Scientist: The target is DNA polymerase III subunit psi from Bacteroidota: MNTLDIQNPEQLFQSQKVFGSIALDNTFQTKVRVLVLHETATDLSEEDRGLAEKILGAAKVSTQEFLILNVFQESLSVHQAIQLYQPEVILVFSESKYTLGKNMSLPLFEILEIGGAKILRSVPLSVLPAHKNEREVLWKRLQTLFNLK

The starting antibody Fv, with its heavy chain (HC) and light chain (LC) each numbered sequentially, is: VH: DVQLQESGPSLVKPSQTLSLTCSVTGDSIYLYVNSWIRKFPGNRLEYMGYVDYFGAIAYNPSLKSRISITRDTSKNQYYLDLNSVTTEDTATYYCANNQLAYWGQGTLVTVSA VL: DIVLTQSPATLSVTPGNSVSLSCRASQSVGYYLHWYQQKSHESPRLLIKFISESLSGIPSRFSGSGSGTDFTLSINSVETEDFGMYFCQQSYGEPETFGGGTKLEIK

A model of the two together, with the target as the first chain:
């Protein structure tokens, strides 16, 4: 099965270090433990990327274990993300009026299980610095997701 | 269970920096919001600021140019630095965490010439 | 800053009677309103969090109620160990703020 979007193959080579066009016995699978999705019109700011890294670091997720993807205007569905990356956890940082994928409406701060992955939606990364109570709810959910207690 | 203990000077001269340490046992400070609160003569409580589990900080605007809160999770300690103190900073200083469920015993700091 | 106004400033009561302590916020704080007791020479003790949630070990005679901007701590059948200062605190806005306190005293 092709685990990658091939519309831009040069980007595939840069982000995933794919060796050639023929898969070698699972050598080029793009499994990640934690998938982080955001939907800003531009790439994450340095501040927001830094915050995402601090959040995952607090949850004991190493830099090798996660991938951050921008899903703005790209209709990468939760189902497609699960098929492509086989994550254990998907963290979604989006406004409440946005749905990931074409038919997905994610409740805020509720842990859902879809296709073997646990999914949690938070407010956008840019909102968290000024919103202490949302950071605390997020932290309680992360403790559950990652068994930090 | 969780215990917090403040340490530092009890007397500080005006214009100096007040530095306090909160030592925590029974749980990791990593898991909680770590706060500093002070109580002035006359029973007025002031929330000074915090450092949280993501490393985010927030300071009371009345102190923003003078206050620094930091932590060292390997020592399970967090710290208060308050610069340029005056006699109006005389207060009992408390460290607290876990939504202010756990408090240290408090340390009286007097600012006097 | 969100101002919390506690009333009365002092409440004199005979043990065995019931009392209510008021806390009024200058704007809505949702349910991010908490109550503390502080006796002489002691640290504050969290009694009630989120308006009405009692902490483990807090006597059942303490209860909290209210919404929006108006909140009440109730003490049914006050006991001699209950005398001291009571503070409300909001964690909705930054900075977090405390009320000025109510002193609960005998008679």
């Amino acid at each position: 099965m092709n685990t990658l979007d091939i519309q831009n193959p040069e980007q595939l080579f840069q982000s995933q270090k794919v060796f050639g066009s023929i898969a070698l016995d699972n050598t080029f699978q793009t499994k990640v433990r934690v998938l982080v999705l955001h939907e800003t019109a531009t790439d994450l700011s340095e501040e927001d990327r830094g915050l995402a890294e601090k959040i995952l670091g607090a949850a004991k997720v190493s830099t090798q274990e996660f991938l951050i993807l921008n899903v703005f205007q790209e209709s990468l569905s939760v189902h497609q993300a699960i098929q492509l990356y086989q994550p254990e956890v998907i963290l979604v940082f989006s406004e409440s009026k946005y749905t990931l994928g074409k038919n997905m409406s994610l409740p805020l701060f509720e842990i859902l299980e879809i296709g073997g992955a646990k999914i949690l939606r938070s407010v956008p990364l840019s909102v968290l610095p000024a919103h202490k109570n949302e950071r605390e709810v997020l932290w309680k959910r992360l403790q559950t997701l990652f068994n930090l207690k | 269970d969780v215990q917090l203990q403040e340490s530092g000077p009890s007397l500080v001269k005006p214009s100096q920096t007040l530095s306090l340490t909160c030592s925590v046992t029974g749980d990791s400070i990593y898991l909680y919001v770590n706060s500093w609160i002070r109580k002035f003569p006359g029973n007025r409580l002031e929330y000074m600021g915090y450092v949280d589990y993501f490393g985010a900080i927030a300071y009371n605007p009345s102190l923003k140019s003078r206050i620094s809160i930091t932590r060292d999770t390997s020592k399970n300690q967090y710290y208060l630095d308050l610069n340029s103190v005056t006699t109006e900073d005389t207060a009992t200083y408390y460290c607290a965490n876990n939504q202010l469920a756990y408090w240290g015993q408090g340390t009286l700091v007097t600012v006097s010439a | 800053d969100i101002v919390l106004t506690q009333s009365p400033a002092t409440l004199s009561v005979t043990p065995g009677n019931s009392v209510s302590l008021s806390c009024r916020a200058s704007q809505s704080v949702g349910y991010y309103l908490h109550w503390y007791q502080q006796k002489s020479h002691e640290s504050p003790r969290l009694l009630i969090k989120f308006i009405s949630e009692s902490l483990s070990g807090i006597p059942s005679r303490f209860s909290g109620s209210g919404s929006g901007t108006d909140f009440t701590l109730s003490i049914n059948s006050v006991e001699t160990e209950d005398f001291g200062m009571y503070f409300c605190q909001q964690s909705y806005g930054e900075p977090e703020t405390f009320g000025g306190g109510t002193k609960l005293e005998i008679k």

Colleague: All structures and binding effects here are computed predictions, not experimental measurements.

Scientist: The first candidate changes HC L to R at position 31, Y to N at position 50 and F to W at position 54. What happens?

Colleague: It ranks far lower than its parent, the starting design. Originally, HC L31's backbone hydrogen-bonds to target W139, HC Y50 bonds to target R135, and HC F54 fills a largely hydrophobic patch. The candidate cannot be placed reliably, and no single mutation can be blamed.

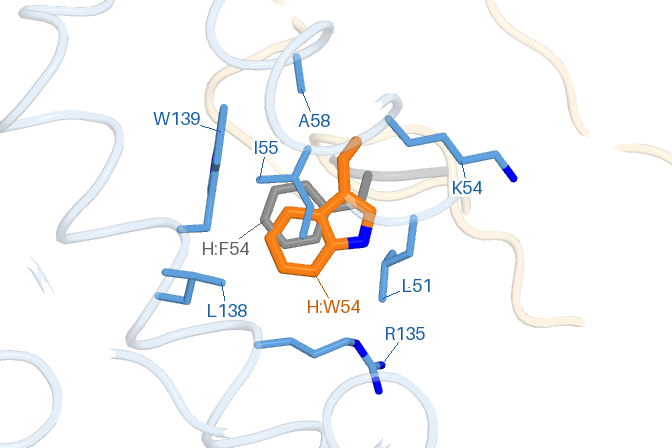
HC F to W at position 54, with the old side chain gray, the new one orange and target residues, including I55, L138 and W139, blue. Only one of the repeated predictions is pictured each time, with dashes for its possible hydrogen bonds; the text follows the consensus of the predictions, so the two can differ.

Scientist: What about HC F to V at position 54 alone?

Colleague: That is expected to reduce affinity greatly. In CDR-H2, F54 rests against the target's helical residues I55, A58, R135, L138, W139 and L142. Valine reaches only target K54 and I55 and is probably too small, despite new contacts elsewhere.

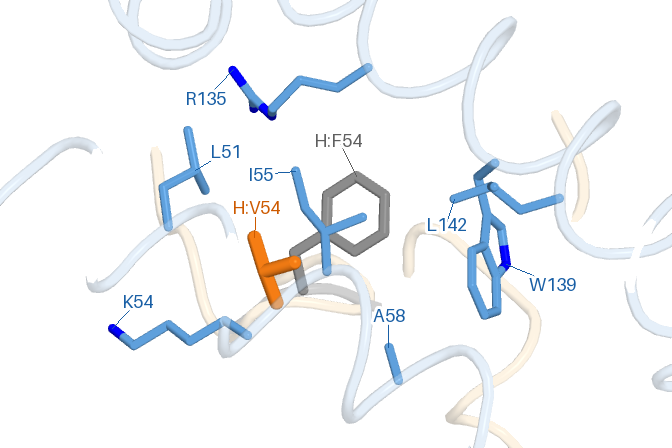
HC F to V at position 54, near target K54, I55 and W139.

Scientist: And HC L to K at position 31?

Colleague: It ranks higher and becomes the parent. This CDR-H1 position trades its backbone hydrogen bond with target W139 for a bond to the backbone of target K149. The target chain ends there, so its terminal carboxylate may favor a long, positive side chain.

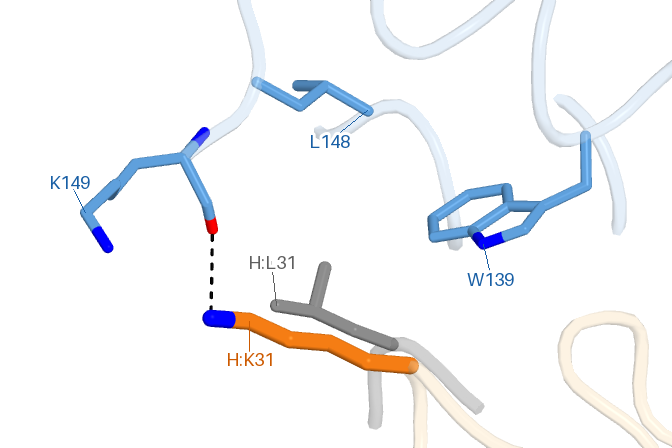
HC L to K at position 31, with target W139, L148 and K149.

Scientist: Suppose HC Y to H at position 53 joins LC Y to R at position 32 and S to K at position 91?

Colleague: The combination comes out far behind in the prediction. HC Y53 touches target R135, E136 and W139, whereas histidine keeps only W139. LC position 32 switches from packing to hydrogen bonding with target N133, and LC position 91 keeps its backbone bond to target K132. Lost aromatic packing may contribute.

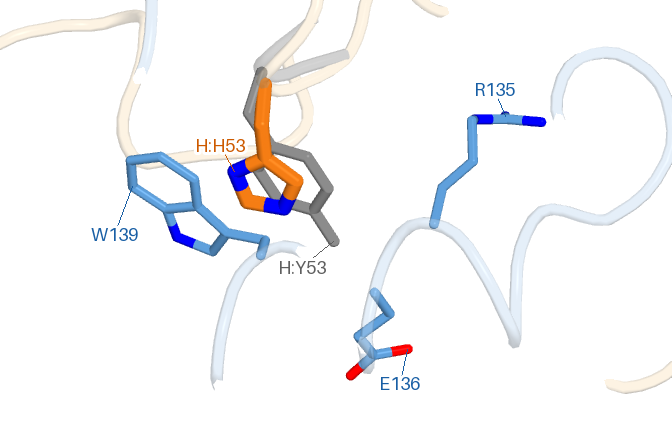
HC Y to H at position 53, beside target R135, E136 and W139.

Scientist: How about HC D to E at position 52, with LC Y to F at position 32 and Y to Q at position 92?

Colleague: This ranks much lower. In the parent, HC D52 forms a salt bridge with target R135, LC Y32 lies against target N133, and LC Y92 only grazes the target. The new binding geometry is too uncertain to explain the loss.

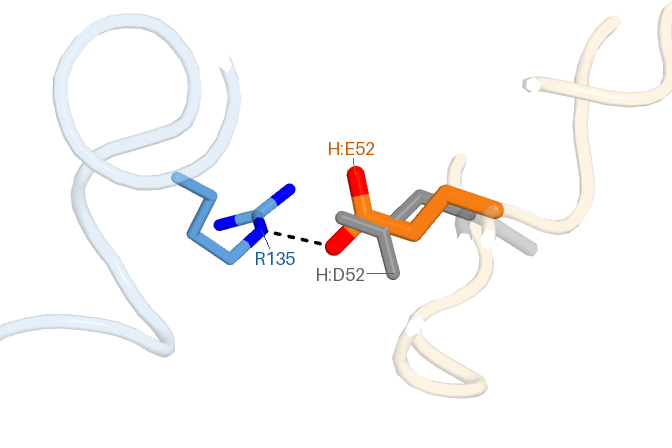
HC D to E at position 52, with target R135.

Scientist: What does LC G to D at position 93 do?

Colleague: It is expected to reduce affinity. The glycine's backbone hydrogen-bonds to target K132, while aspartate finds no lasting contact. Perhaps CDR-L3 needs glycine's flexibility to present that bond.

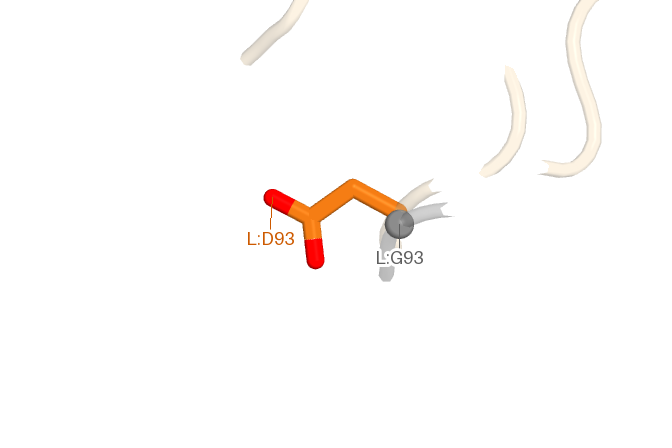
LC G to D at position 93, with no target residue near enough to draw.

Scientist: And HC F to L at position 54 and Q to H at position 99, plus LC S to W at position 91?

Colleague: They come out far behind in the prediction. They alter the hydrophobic anchor along with hydrogen-bond partners of target E136 and K132. With no dependable structure, their effects cannot be separated.

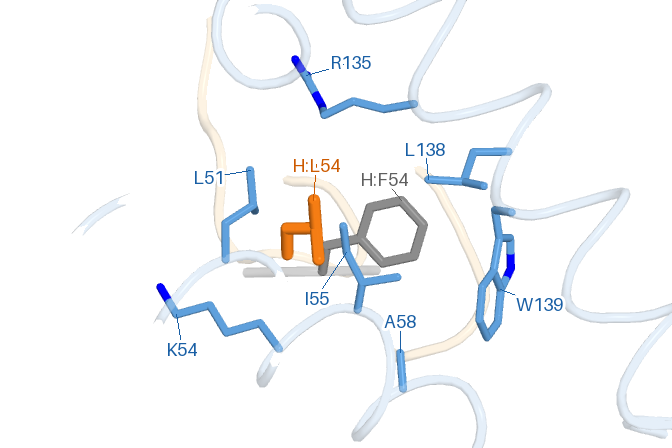
HC F to L at position 54, near target I55, A58 and L138.

Scientist: What follows from HC K to E at position 31?

Colleague: It ranks far lower. Lysine bonds to the backbone of target K149, but the glutamate variant has no trustworthy placement. Repulsion from the target's terminus is plausible, though only an inference.

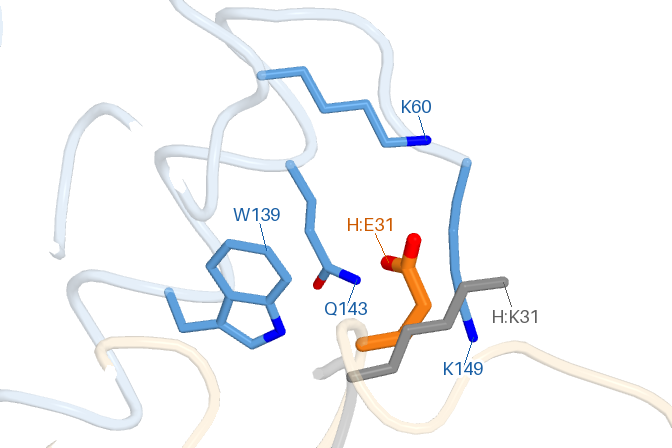
HC K to E at position 31, with target K60, W139, Q143 and K149.

Scientist: Next is HC Y to K at position 50, F to Y at position 54 and Q to K at position 99. How does it fare?

Colleague: It is expected to reduce affinity sharply. The parent's HC Y50 and Q99 hydrogen-bond to target R135 and E136, respectively, and HC F54 covers the hydrophobic patch. Extra positive charge near target R135 could be unfavorable, but the new contacts are unresolved.

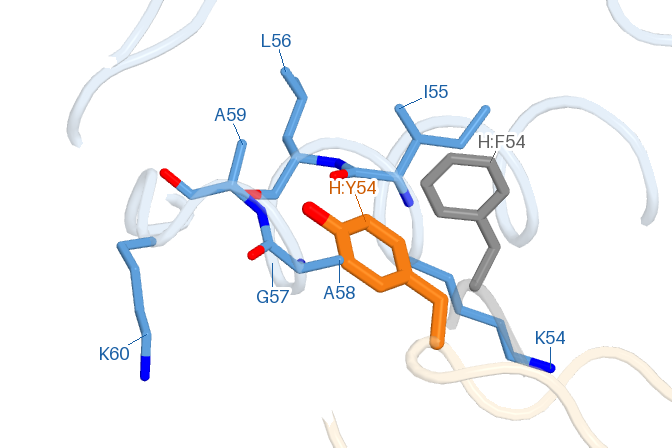
HC F to Y at position 54, overlaid on the parent's pose near target K54, I55 and A58.

Scientist: And LC E to T at position 94?

Colleague: That ranks lower. Glutamate lies against target K132, whereas threonine makes no consistent contact. The lysine probably prefers the longer, negatively charged neighbor.

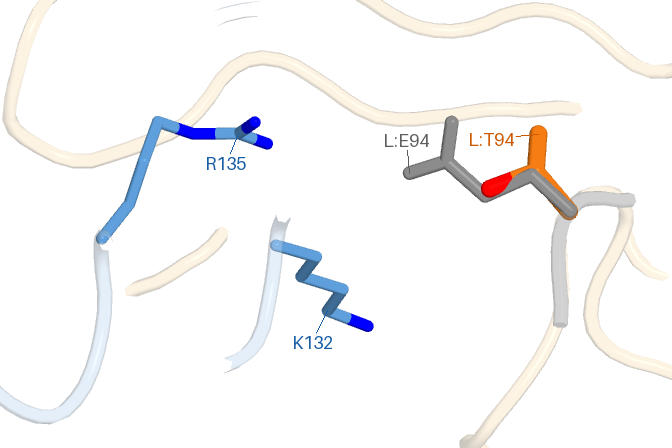
LC E to T at position 94, with target K132 and R135.

Scientist: What about HC A to I at position 56?

Colleague: It is expected to enhance affinity greatly and is carried forward with HC K31. Alanine touches target R135; isoleucine keeps that contact and reaches target L51, apparently extending CDR-H2's hydrophobic footprint. HC Y53 also gains a hydrogen bond to target E136.

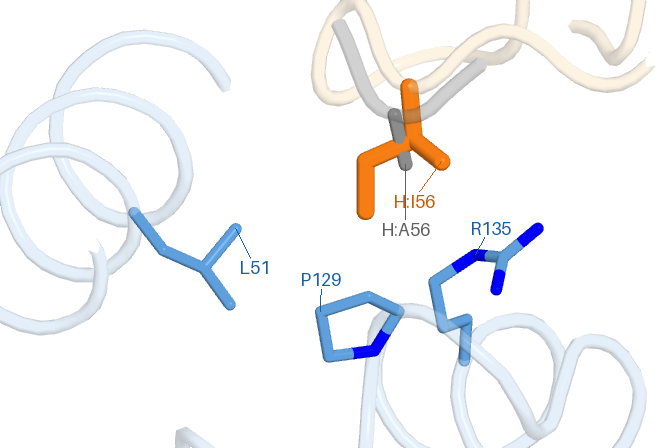
HC A to I at position 56, beside target L51, P129 and R135.

Scientist: Now take HC V to F at position 33, Y to F at position 53 and I to P at position 56. What changes?

Colleague: The candidate ranks much lower. HC F33 meets target K132, R135 and E136, where valine only brushed E136. However, HC F53 loses the hydrogen bonds to target E136, proline gives up target L51 and R135, and HC K31 and F54 shed contacts. Proline may distort the loop, though its effect is not isolated.

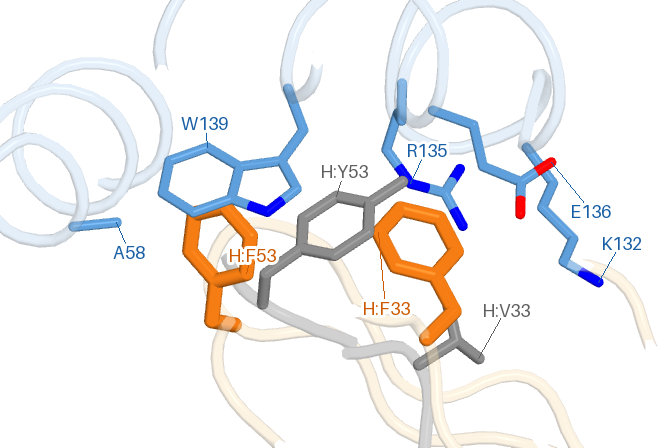
HC Y to F at position 53 and V to F at position 33, near target K132, R135, E136 and W139.

Scientist: How about HC V to T at position 33 and G to E at position 55, with LC E to D at position 96?

Colleague: This comes out ahead in the prediction and becomes the parent. HC E55 reaches target K54, where glycine had no stable contact. LC D96 forms a salt bridge with target K132, which the parent's glutamate scarcely meets, while HC position 33 still only skims target E136. LC S91 gains a backbone bond to target N133, and HC Q99 loses its bond to target E136. Acids facing lysines may explain the gain, but no mutation earns the credit alone.

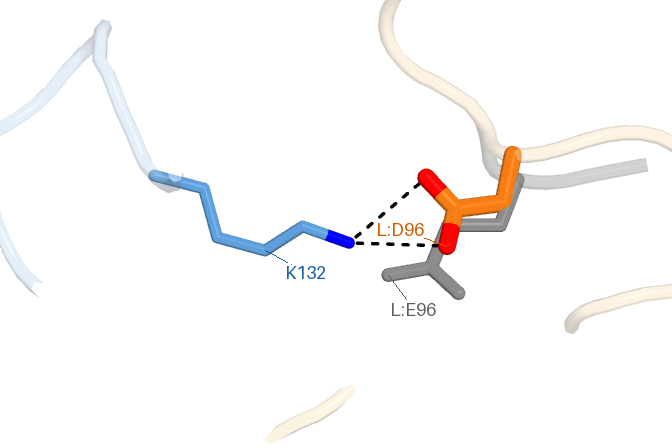
LC E to D at position 96, with target K132.

Scientist: And HC Y to R at position 30?

Colleague: It ranks about the same, so the parent stays. Tyrosine contacts target K60 and W139. Arginine keeps only K60 and brings like charges together, so the contacts do not explain why it is tolerated.

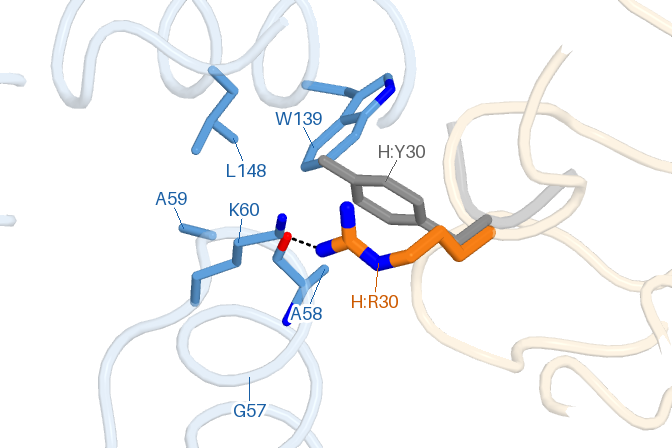
HC Y to R at position 30, near target K60 and W139.

Scientist: What does HC F to M at position 54 give?

Colleague: It comes out behind in the prediction. Methionine keeps target I55 and R135 and adds L51 and L128, but leaves A58, L138, W139 and L142. HC Y53 also loses its hydrogen bonds to target E136. A flexible chain seems an incomplete substitute for the ring.

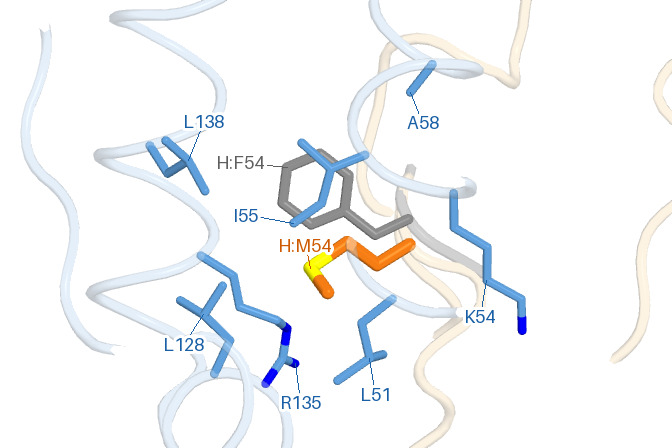
HC F to M at position 54, with target L51, I55, L128 and R135.

Scientist: And HC Y to F at position 53 by itself?

Colleague: Predicted affinity is essentially unchanged, and the parent is kept. The ring still lies against target R135, E136 and W139, without tyrosine's hydrogen bonds. Packing may matter more than the hydroxyl, although a new bond from HC T33 to target E136 could compensate.

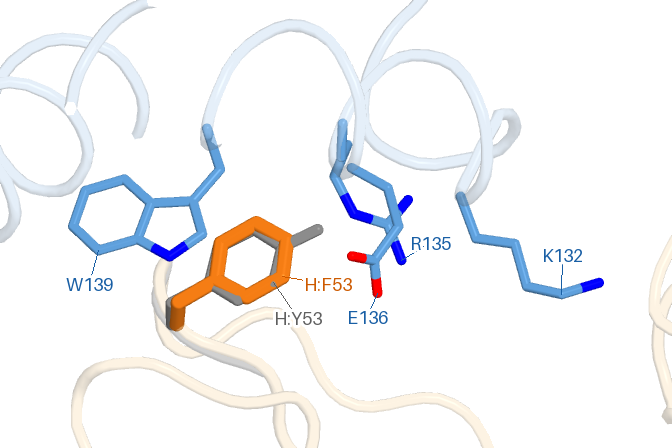
HC Y to F at position 53, beside target R135, E136 and W139.

Scientist: What about LC S to L at position 91?

Colleague: It ranks roughly level and is not adopted. Leucine retains serine's backbone hydrogen bond to target N133 and adds one to target K132. Bonding through the backbone may explain why this side-chain swap matters little.

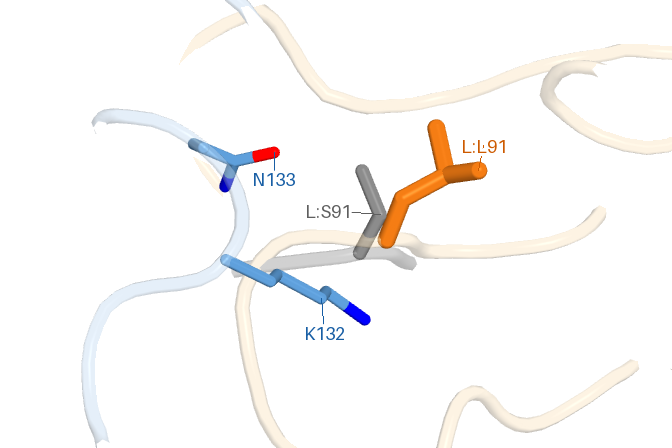
LC S to L at position 91, with target K132 and N133.

Scientist: Which design is best overall?

Colleague: The one carrying HC K31, T33, E55 and I56 with LC D96. It ranks far higher than the start, and its interface is predicted with confidence: VH: DVQLQESGPSLVKPSQTLSLTCSVTGDSIYKYTNSWIRKFPGNRLEYMGYVDYFEIIAYNPSLKSRISITRDTSKNQYYLDLNSVTTEDTATYYCANNQLAYWGQGTLVTVSA VL: DIVLTQSPATLSVTPGNSVSLSCRASQSVGYYLHWYQQKSHESPRLLIKFISESLSGIPSRFSGSGSGTDFTLSINSVETEDFGMYFCQQSYGEPDTFGGGTKLEIK

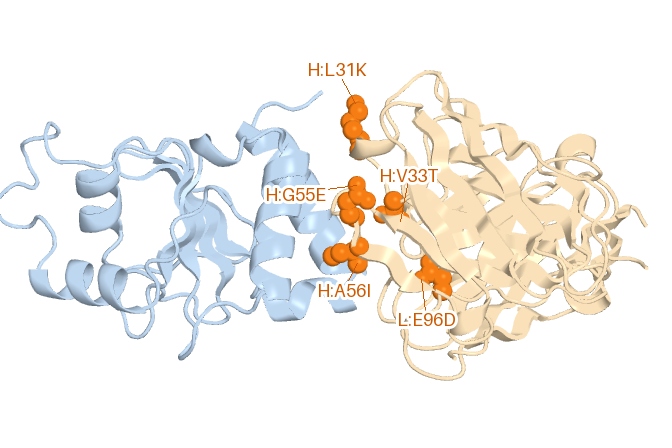
The final complex, with the target pale blue, the binder pale orange and side chains that differ from the start as orange spheres.

Scientist: So what does this target want from a binder?

Colleague: The predictions favor a hydrophobic CDR-H2 core: HC F54 on the patch around target I55 and W139, HC I56 reaching target L51, and tyrosine or phenylalanine at HC position 53. HC Y50 and D52 hold target R135, though neither is mutated alone.

Around that core, they favor HC K31 near the target's terminus, LC G93 and E94 by target K132, and probably acidic HC E55 and LC D96 facing target K54 and K132. HC position 30 and LC position 91 allow some variation. They disfavor valine or methionine in place of HC F54, glutamate at HC position 31, and CDR-L3 mutations that give up contact with target K132.